Q: What surface of the target does the binder cover?

A: The target is a bacterial PhnB-like domain-containing protein, and the site is a patch of helices and adjoining loops that mixes charged and nonpolar side chains. A 76-residue minibinder covers it with its second helix and three strands. All structures and binding effects here are computed, not measured.

Q: The target sequence is: MAQMSTCLWFATEAQEAAEFYCSIFPDSRVRAVDPSPIDTPGPQAGDVLTVEFELDGRLFVALNGGASPEYTDAVSLEIRCDTQKELDHYWDRLLAGGGREVQCGWLIDRYGVRWQVTPHMLYDLARGDDPEAARRAFTAMMSMVKLDVATLEAAARGD

The starting binder is: GLEDVDFEKLYNEAKEIVKNGIDKEIIYQVMDLADSYFEKAGFDAFASASEDGLSVTIAAFSDDGEQVWFDVEVNQ

What happens with histidine in place of the binder's Ile27 and threonine in place of Asp35?

A: The pair is predicted to impair binding severely. From the second helix, Ile27 rests against target Asp82, while Asp35 forms a salt bridge with target Lys85. Threonine cannot supply that charge, but the candidate has no reliable placement, so its contacts are unknown.

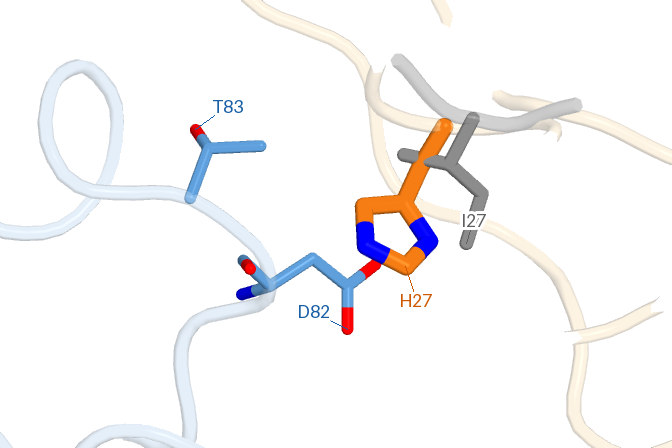
Histidine (orange) in place of Ile27 (gray), near target Asp82 and Thr83 (blue). The close-ups each come from a single predicted structure, whose polar contacts are dashed; the discussion ignores those that don't recur across predictions.

Q: What about histidine in place of Met31 and tyrosine in place of Ala45?

A: This candidate comes out far behind the start in the prediction. Helical Met31 lies against target Thr83 and Lys85, and Ala45, in the first strand, makes a backbone hydrogen bond to that lysine. Two new rings may crowd this area, though their positions are uncertain.

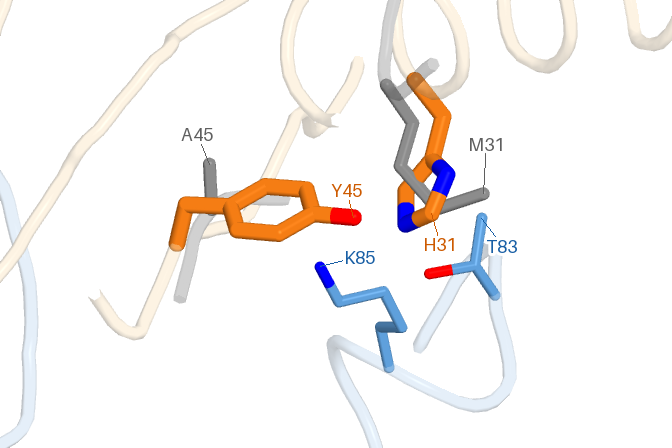
Histidine in place of Met31 and tyrosine in place of Ala45, overlaid on the earlier pose by target Thr83 and Lys85.

Q: And tryptophan in place of Asp44, with lysine in place of Gly53?

A: Together they are predicted to improve binding, and this becomes the working design. In the first strand, Asp44 only grazes target Lys85, whereas Trp44 lies against it and hydrogen-bonds to its backbone. A broad ring plausibly suits lysine's hydrocarbon stem. Loop position 53 makes no lasting contact before or after, but neither mutation is assessed alone.

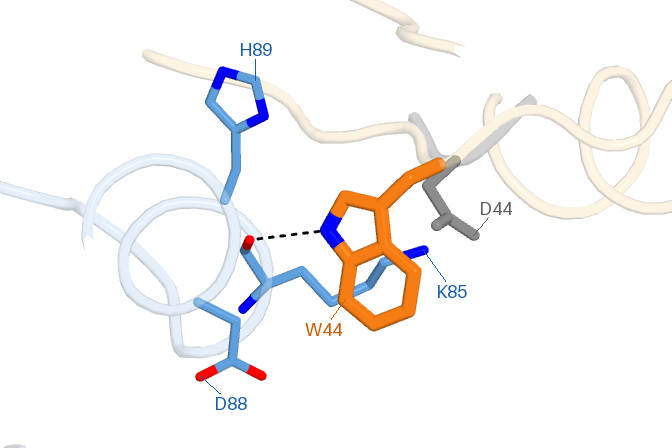
Tryptophan in place of Asp44, near target Lys85, Asp88 and His89.

Q: How does tyrosine in place of Phe46 fare?

A: It is expected to reduce affinity sharply. First-strand Phe46 nestles among target Lys85, Glu86, His89 and Tyr90. The added hydroxyl may be hard to accommodate in this particular design, but no dependable complex emerges to show why.

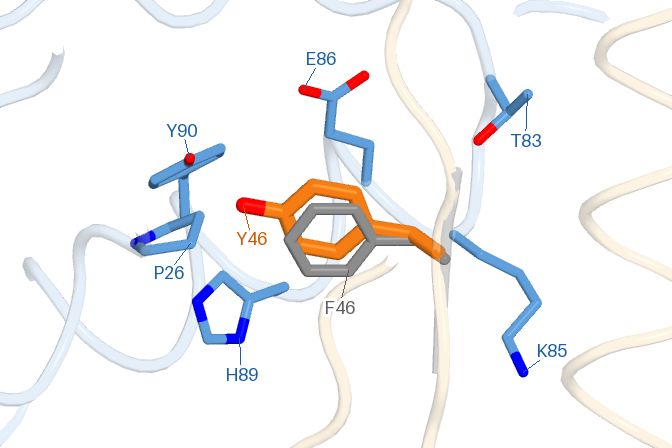
Tyrosine in place of Phe46, overlaid on the earlier pose among target Lys85, Glu86, His89 and Tyr90.

Q: What of valine in place of both Asp35 and Ala59?

A: That candidate is far inferior by the score, and its placement is unclear. It gives up Asp35's packing and charge pairing with target Lys85. In the second strand, Ala59 touches target Pro26, where a branched side chain might not fit.

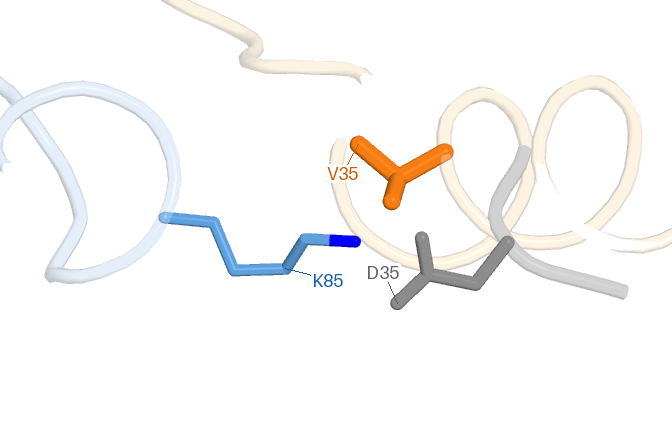
Valine in place of Asp35, overlaid on the earlier pose beside target Lys85.

Q: Proline in place of Asp35, and glycine in place of Ala47?

A: These are predicted to diminish binding greatly, leaving no trustworthy arrangement. The acidic partner of target Lys85 is removed again, while Ala47 only brushes target Asp82, Thr83 and Glu86. Proline disrupts helices and glycine loosens strands, so the binder's fold may suffer too.

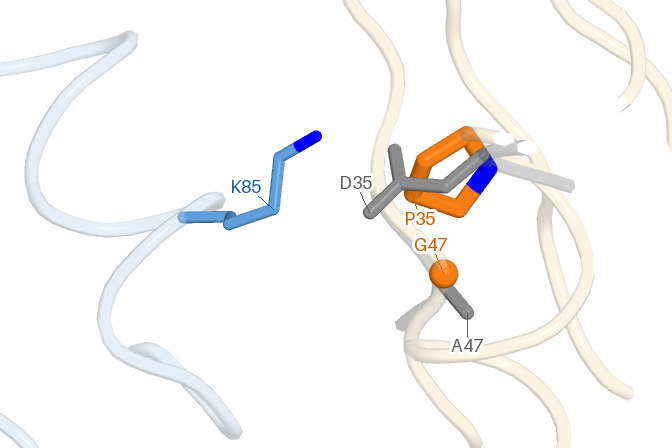
Glycine in place of Ala47 and proline in place of Asp35, overlaid on the earlier pose near target Lys85.

Q: What does histidine in place of Ser48 do?

A: It comes out far behind in the prediction. First-strand Ser48 hydrogen-bonds to target Glu86. Histidine bonds to and presses against both Asp82 and Glu86 of the target, but binder Asp35 stops packing against target Lys85. The larger ring may shift the interface, so extra local contacts need not help overall.

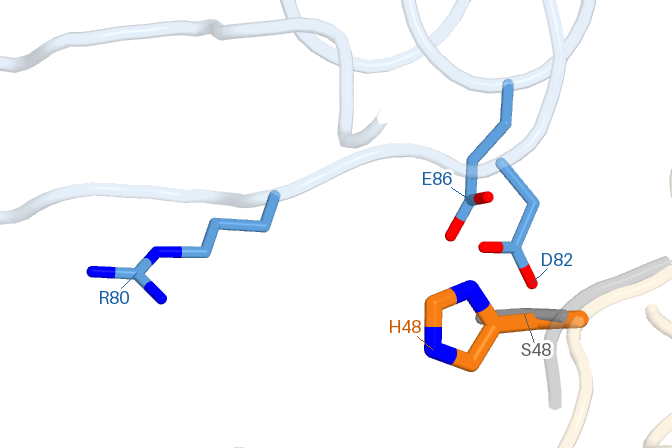
Histidine in place of Ser48, near target Arg80, Asp82 and Glu86.

Q: And histidine in place of Ile27, with lysine in place of Glu51?

A: The combination is expected to reduce affinity steeply. Ile27 leans on target Asp82, and loop residue Glu51 forms a salt bridge with target Arg58. Lysine could repel that arginine, although the new geometry is unresolved and either mutation could be responsible.

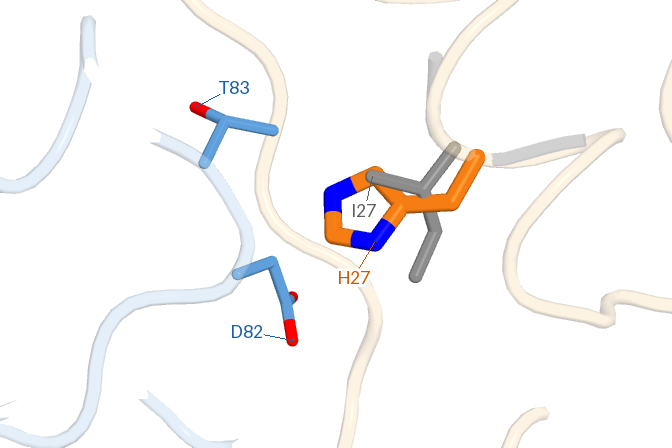
Histidine in place of Ile27, overlaid on the earlier pose by target Asp82 and Thr83.

Q: How about histidine in place of both Ala47 and Trp69?

A: By the score, this is markedly inferior. Ala47 has little contact, but Trp69, in the third strand, covers target Pro26 and Asp27. Aromatic faces often pack well against proline, and histidine offers a smaller one. Without a credible docked structure, that explanation stays tentative.

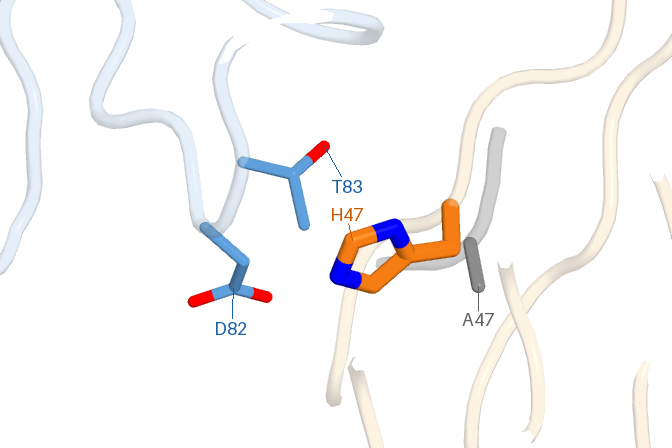
Histidine in place of Ala47, overlaid on the earlier pose by target Asp82 and Thr83.

Q: Arginine in place of Tyr28, and valine in place of Phe46?

A: They are predicted to impair binding heavily. Two binder rings disappear: helical Tyr28 against target Thr83, and Phe46 against the target helix bearing His89. Lost packing is a reasonable guess, since the replacements cannot be located with confidence.

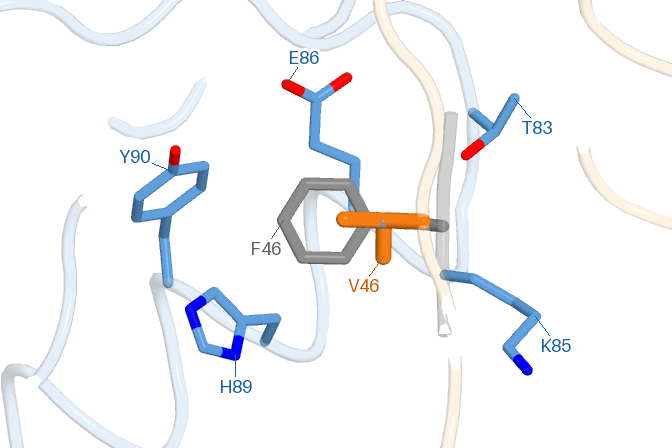
Valine in place of Phe46, overlaid on the earlier pose among target Lys85, Glu86, His89 and Tyr90.

Q: What about tyrosine in place of Ala45 by itself?

A: Alone, it is predicted to diminish binding drastically, with no settled pose. Ala45's backbone hydrogen bond to target Lys85 requires a close approach, which a bulky side chain may obstruct.

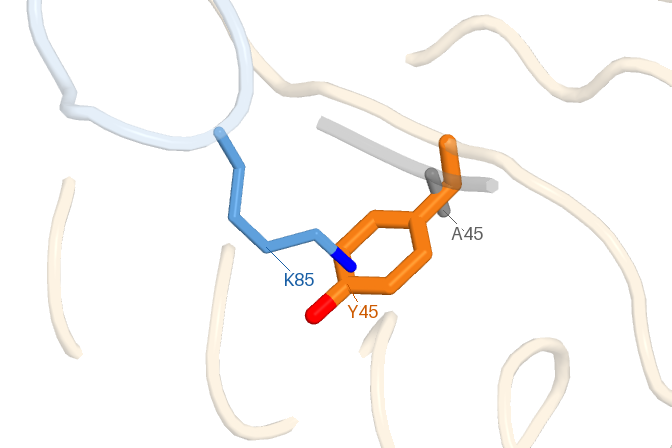
Tyrosine in place of Ala45, overlaid on the earlier pose beside target Lys85.

Q: And glutamate in place of Met31, with tyrosine in place of Phe46?

A: This pair comes out ahead in the prediction, and both join the working design. Glu31 keeps methionine's packing against target Thr83 and Lys85 and adds a hydrogen bond to Thr83. Tyr46 still lies against target Lys85, Glu86 and His89, and now hydrogen-bonds to Tyr90. Binder Asp35 loses its packing against Lys85.

Since the same tyrosine fares so poorly beside Met31, its value evidently depends on position 31. Perhaps glutamate seats the binder so that the hydroxyl finds a partner. Glutamate's effect without the tyrosine is unknown.

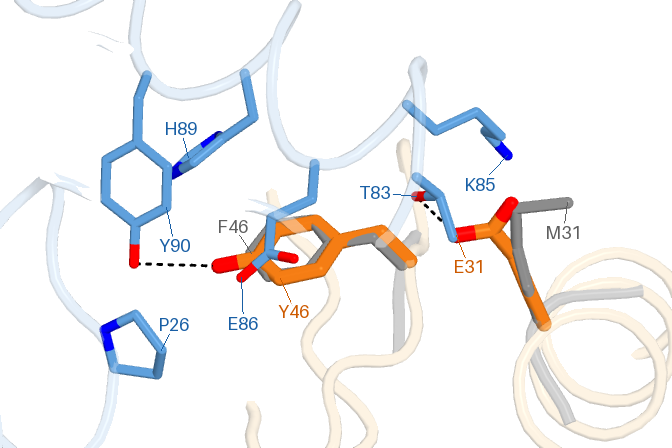
Tyrosine in place of Phe46 and glutamate in place of Met31, near target Thr83, Lys85, His89 and Tyr90.

Q: What follows from aspartate in place of Glu31 and histidine in place of Phe61?

A: The candidate is far inferior to the working design by the score. Asp31 gains a salt bridge and a backbone hydrogen bond with target Lys85 but leaves Thr83. Second-strand Phe61 spans target Ile24, Pro26, His89 and Arg93, whereas histidine retains only His89. Binder Tyr46 also loses its bond to target Tyr90. Both the shorter acid and the more polar ring could contribute.

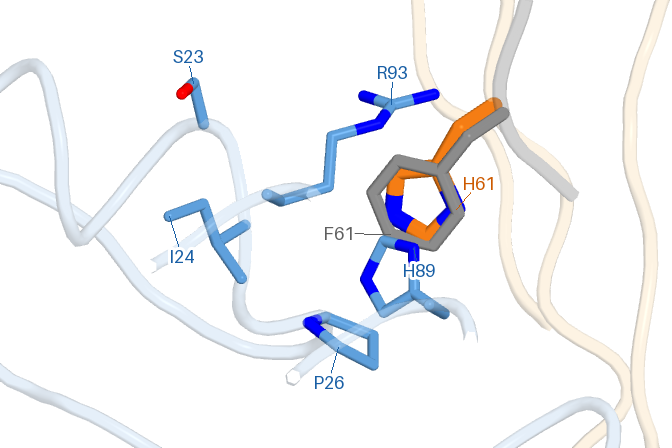
Histidine in place of Phe61, near target Ile24, Pro26, His89 and Arg93.

Q: Valine in place of Glu31?

A: That mutation is expected to reduce affinity greatly, and the binder's position becomes doubtful. Valine's side chain cannot hydrogen-bond to target Thr83 and probably lacks the reach to lie along Lys85.

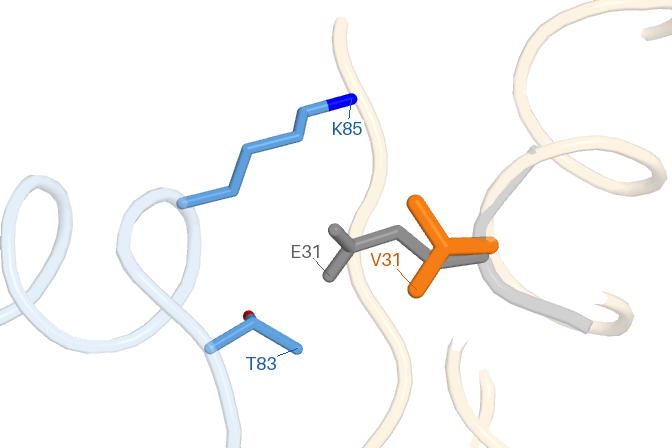
Valine in place of Glu31, near target Thr83 and Lys85.

Q: Aspartate in place of Gly65?

A: It is predicted to boost binding and stays in the working design. Gly65, in the third strand, has no consistent contact, while aspartate forms a salt bridge with target Arg93. Pairing with an arginine that the binder already touches likely explains the gain.

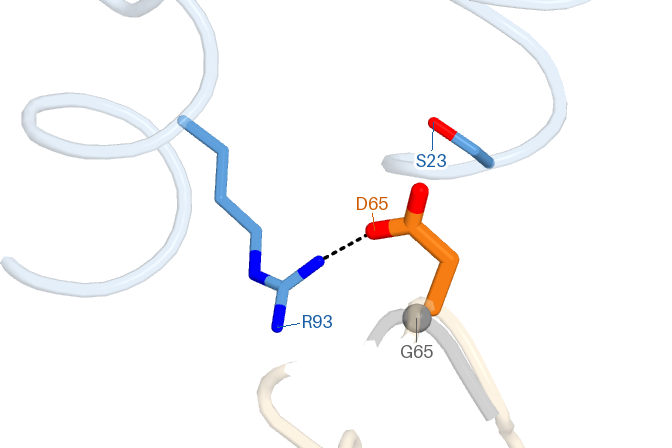
Aspartate in place of Gly65, near target Ser23 and Arg93.

Q: How about proline in place of Ile27 and tryptophan in place of Glu31?

A: The prediction puts this far behind, without a clear binding arrangement. Proline may distort the helix where Ile27 meets target Asp82, and tryptophan may be too bulky for Glu31's spot against target Thr83 and Lys85.

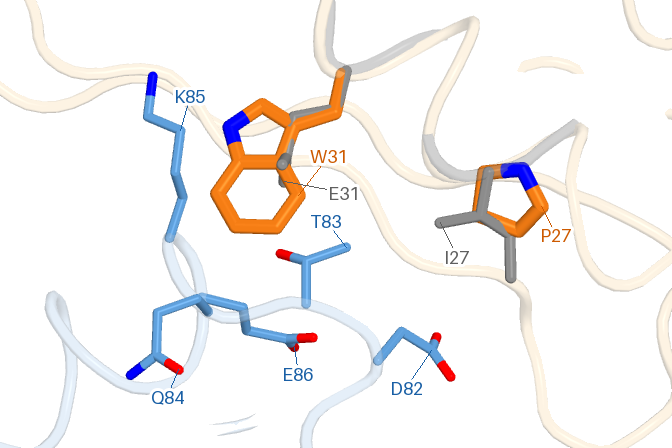
Tryptophan in place of Glu31 and proline in place of Ile27, overlaid on the earlier pose near target Asp82, Thr83 and Lys85.

Q: And serine in place of Glu31, with isoleucine in place of Phe61?

A: These are predicted to impair binding severely. Serine is probably too short to reproduce Glu31's bond to target Thr83, and isoleucine lacks the flat face that Phe61 presents to target Ile24, Pro26, His89 and Arg93. The modelled complex is too uncertain to confirm either idea.

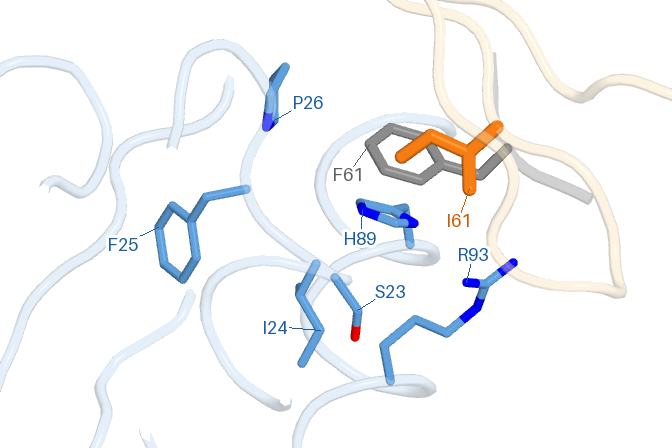
Isoleucine in place of Phe61, near target Ile24, Pro26, His89 and Arg93.

Q: Which design is best overall?

A: The one carrying Glu31, Trp44, Tyr46, Lys53 and Asp65. It comes out far ahead of the start in the prediction, with a confidently modelled interface.

Its sequence is: GLEDVDFEKLYNEAKEIVKNGIDKEIIYQVEDLADSYFEKAGFWAYASASEDKLSVTIAAFSDDDEQVWFDVEVNQ

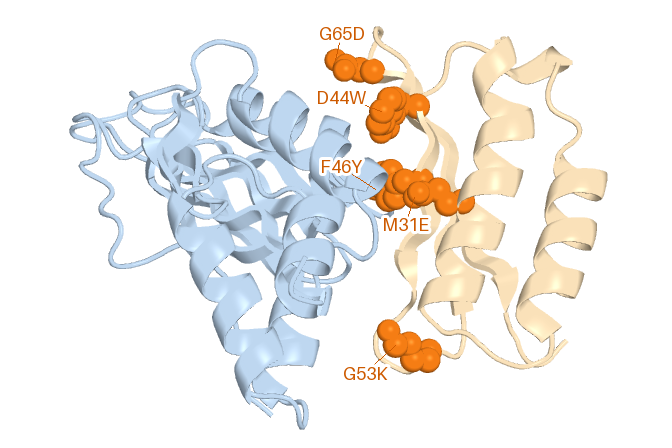
The final complex, with the target pale blue, the binder pale orange and side chains that differ from the start as orange spheres.

Q: What does this target want from a binder?

A: The predictions favor aromatic packing bordered by well-placed acids. Around target Thr83 and Lys85, they favor a long hydrogen-bonding side chain like binder Glu31 and a negative charge like Asp35. Trp44 adds a ring against that lysine, though its benefit cannot be separated from Lys53's. Binder Tyr46, reaching target Tyr90, is favored only alongside Glu31 among these candidates. Over target Pro26, the preferred design keeps the broad rings of binder Phe61 and Trp69, with Asp65 pairing with nearby target Arg93.

Single mutations argue against bulky rings at binder positions 45 and 48, where small alanine and serine fare better, and against valine at 31. Less directly, paired mutations suggest avoiding prolines in the second helix, shrinking the interface aromatics, or removing acids that face the target's positive charges.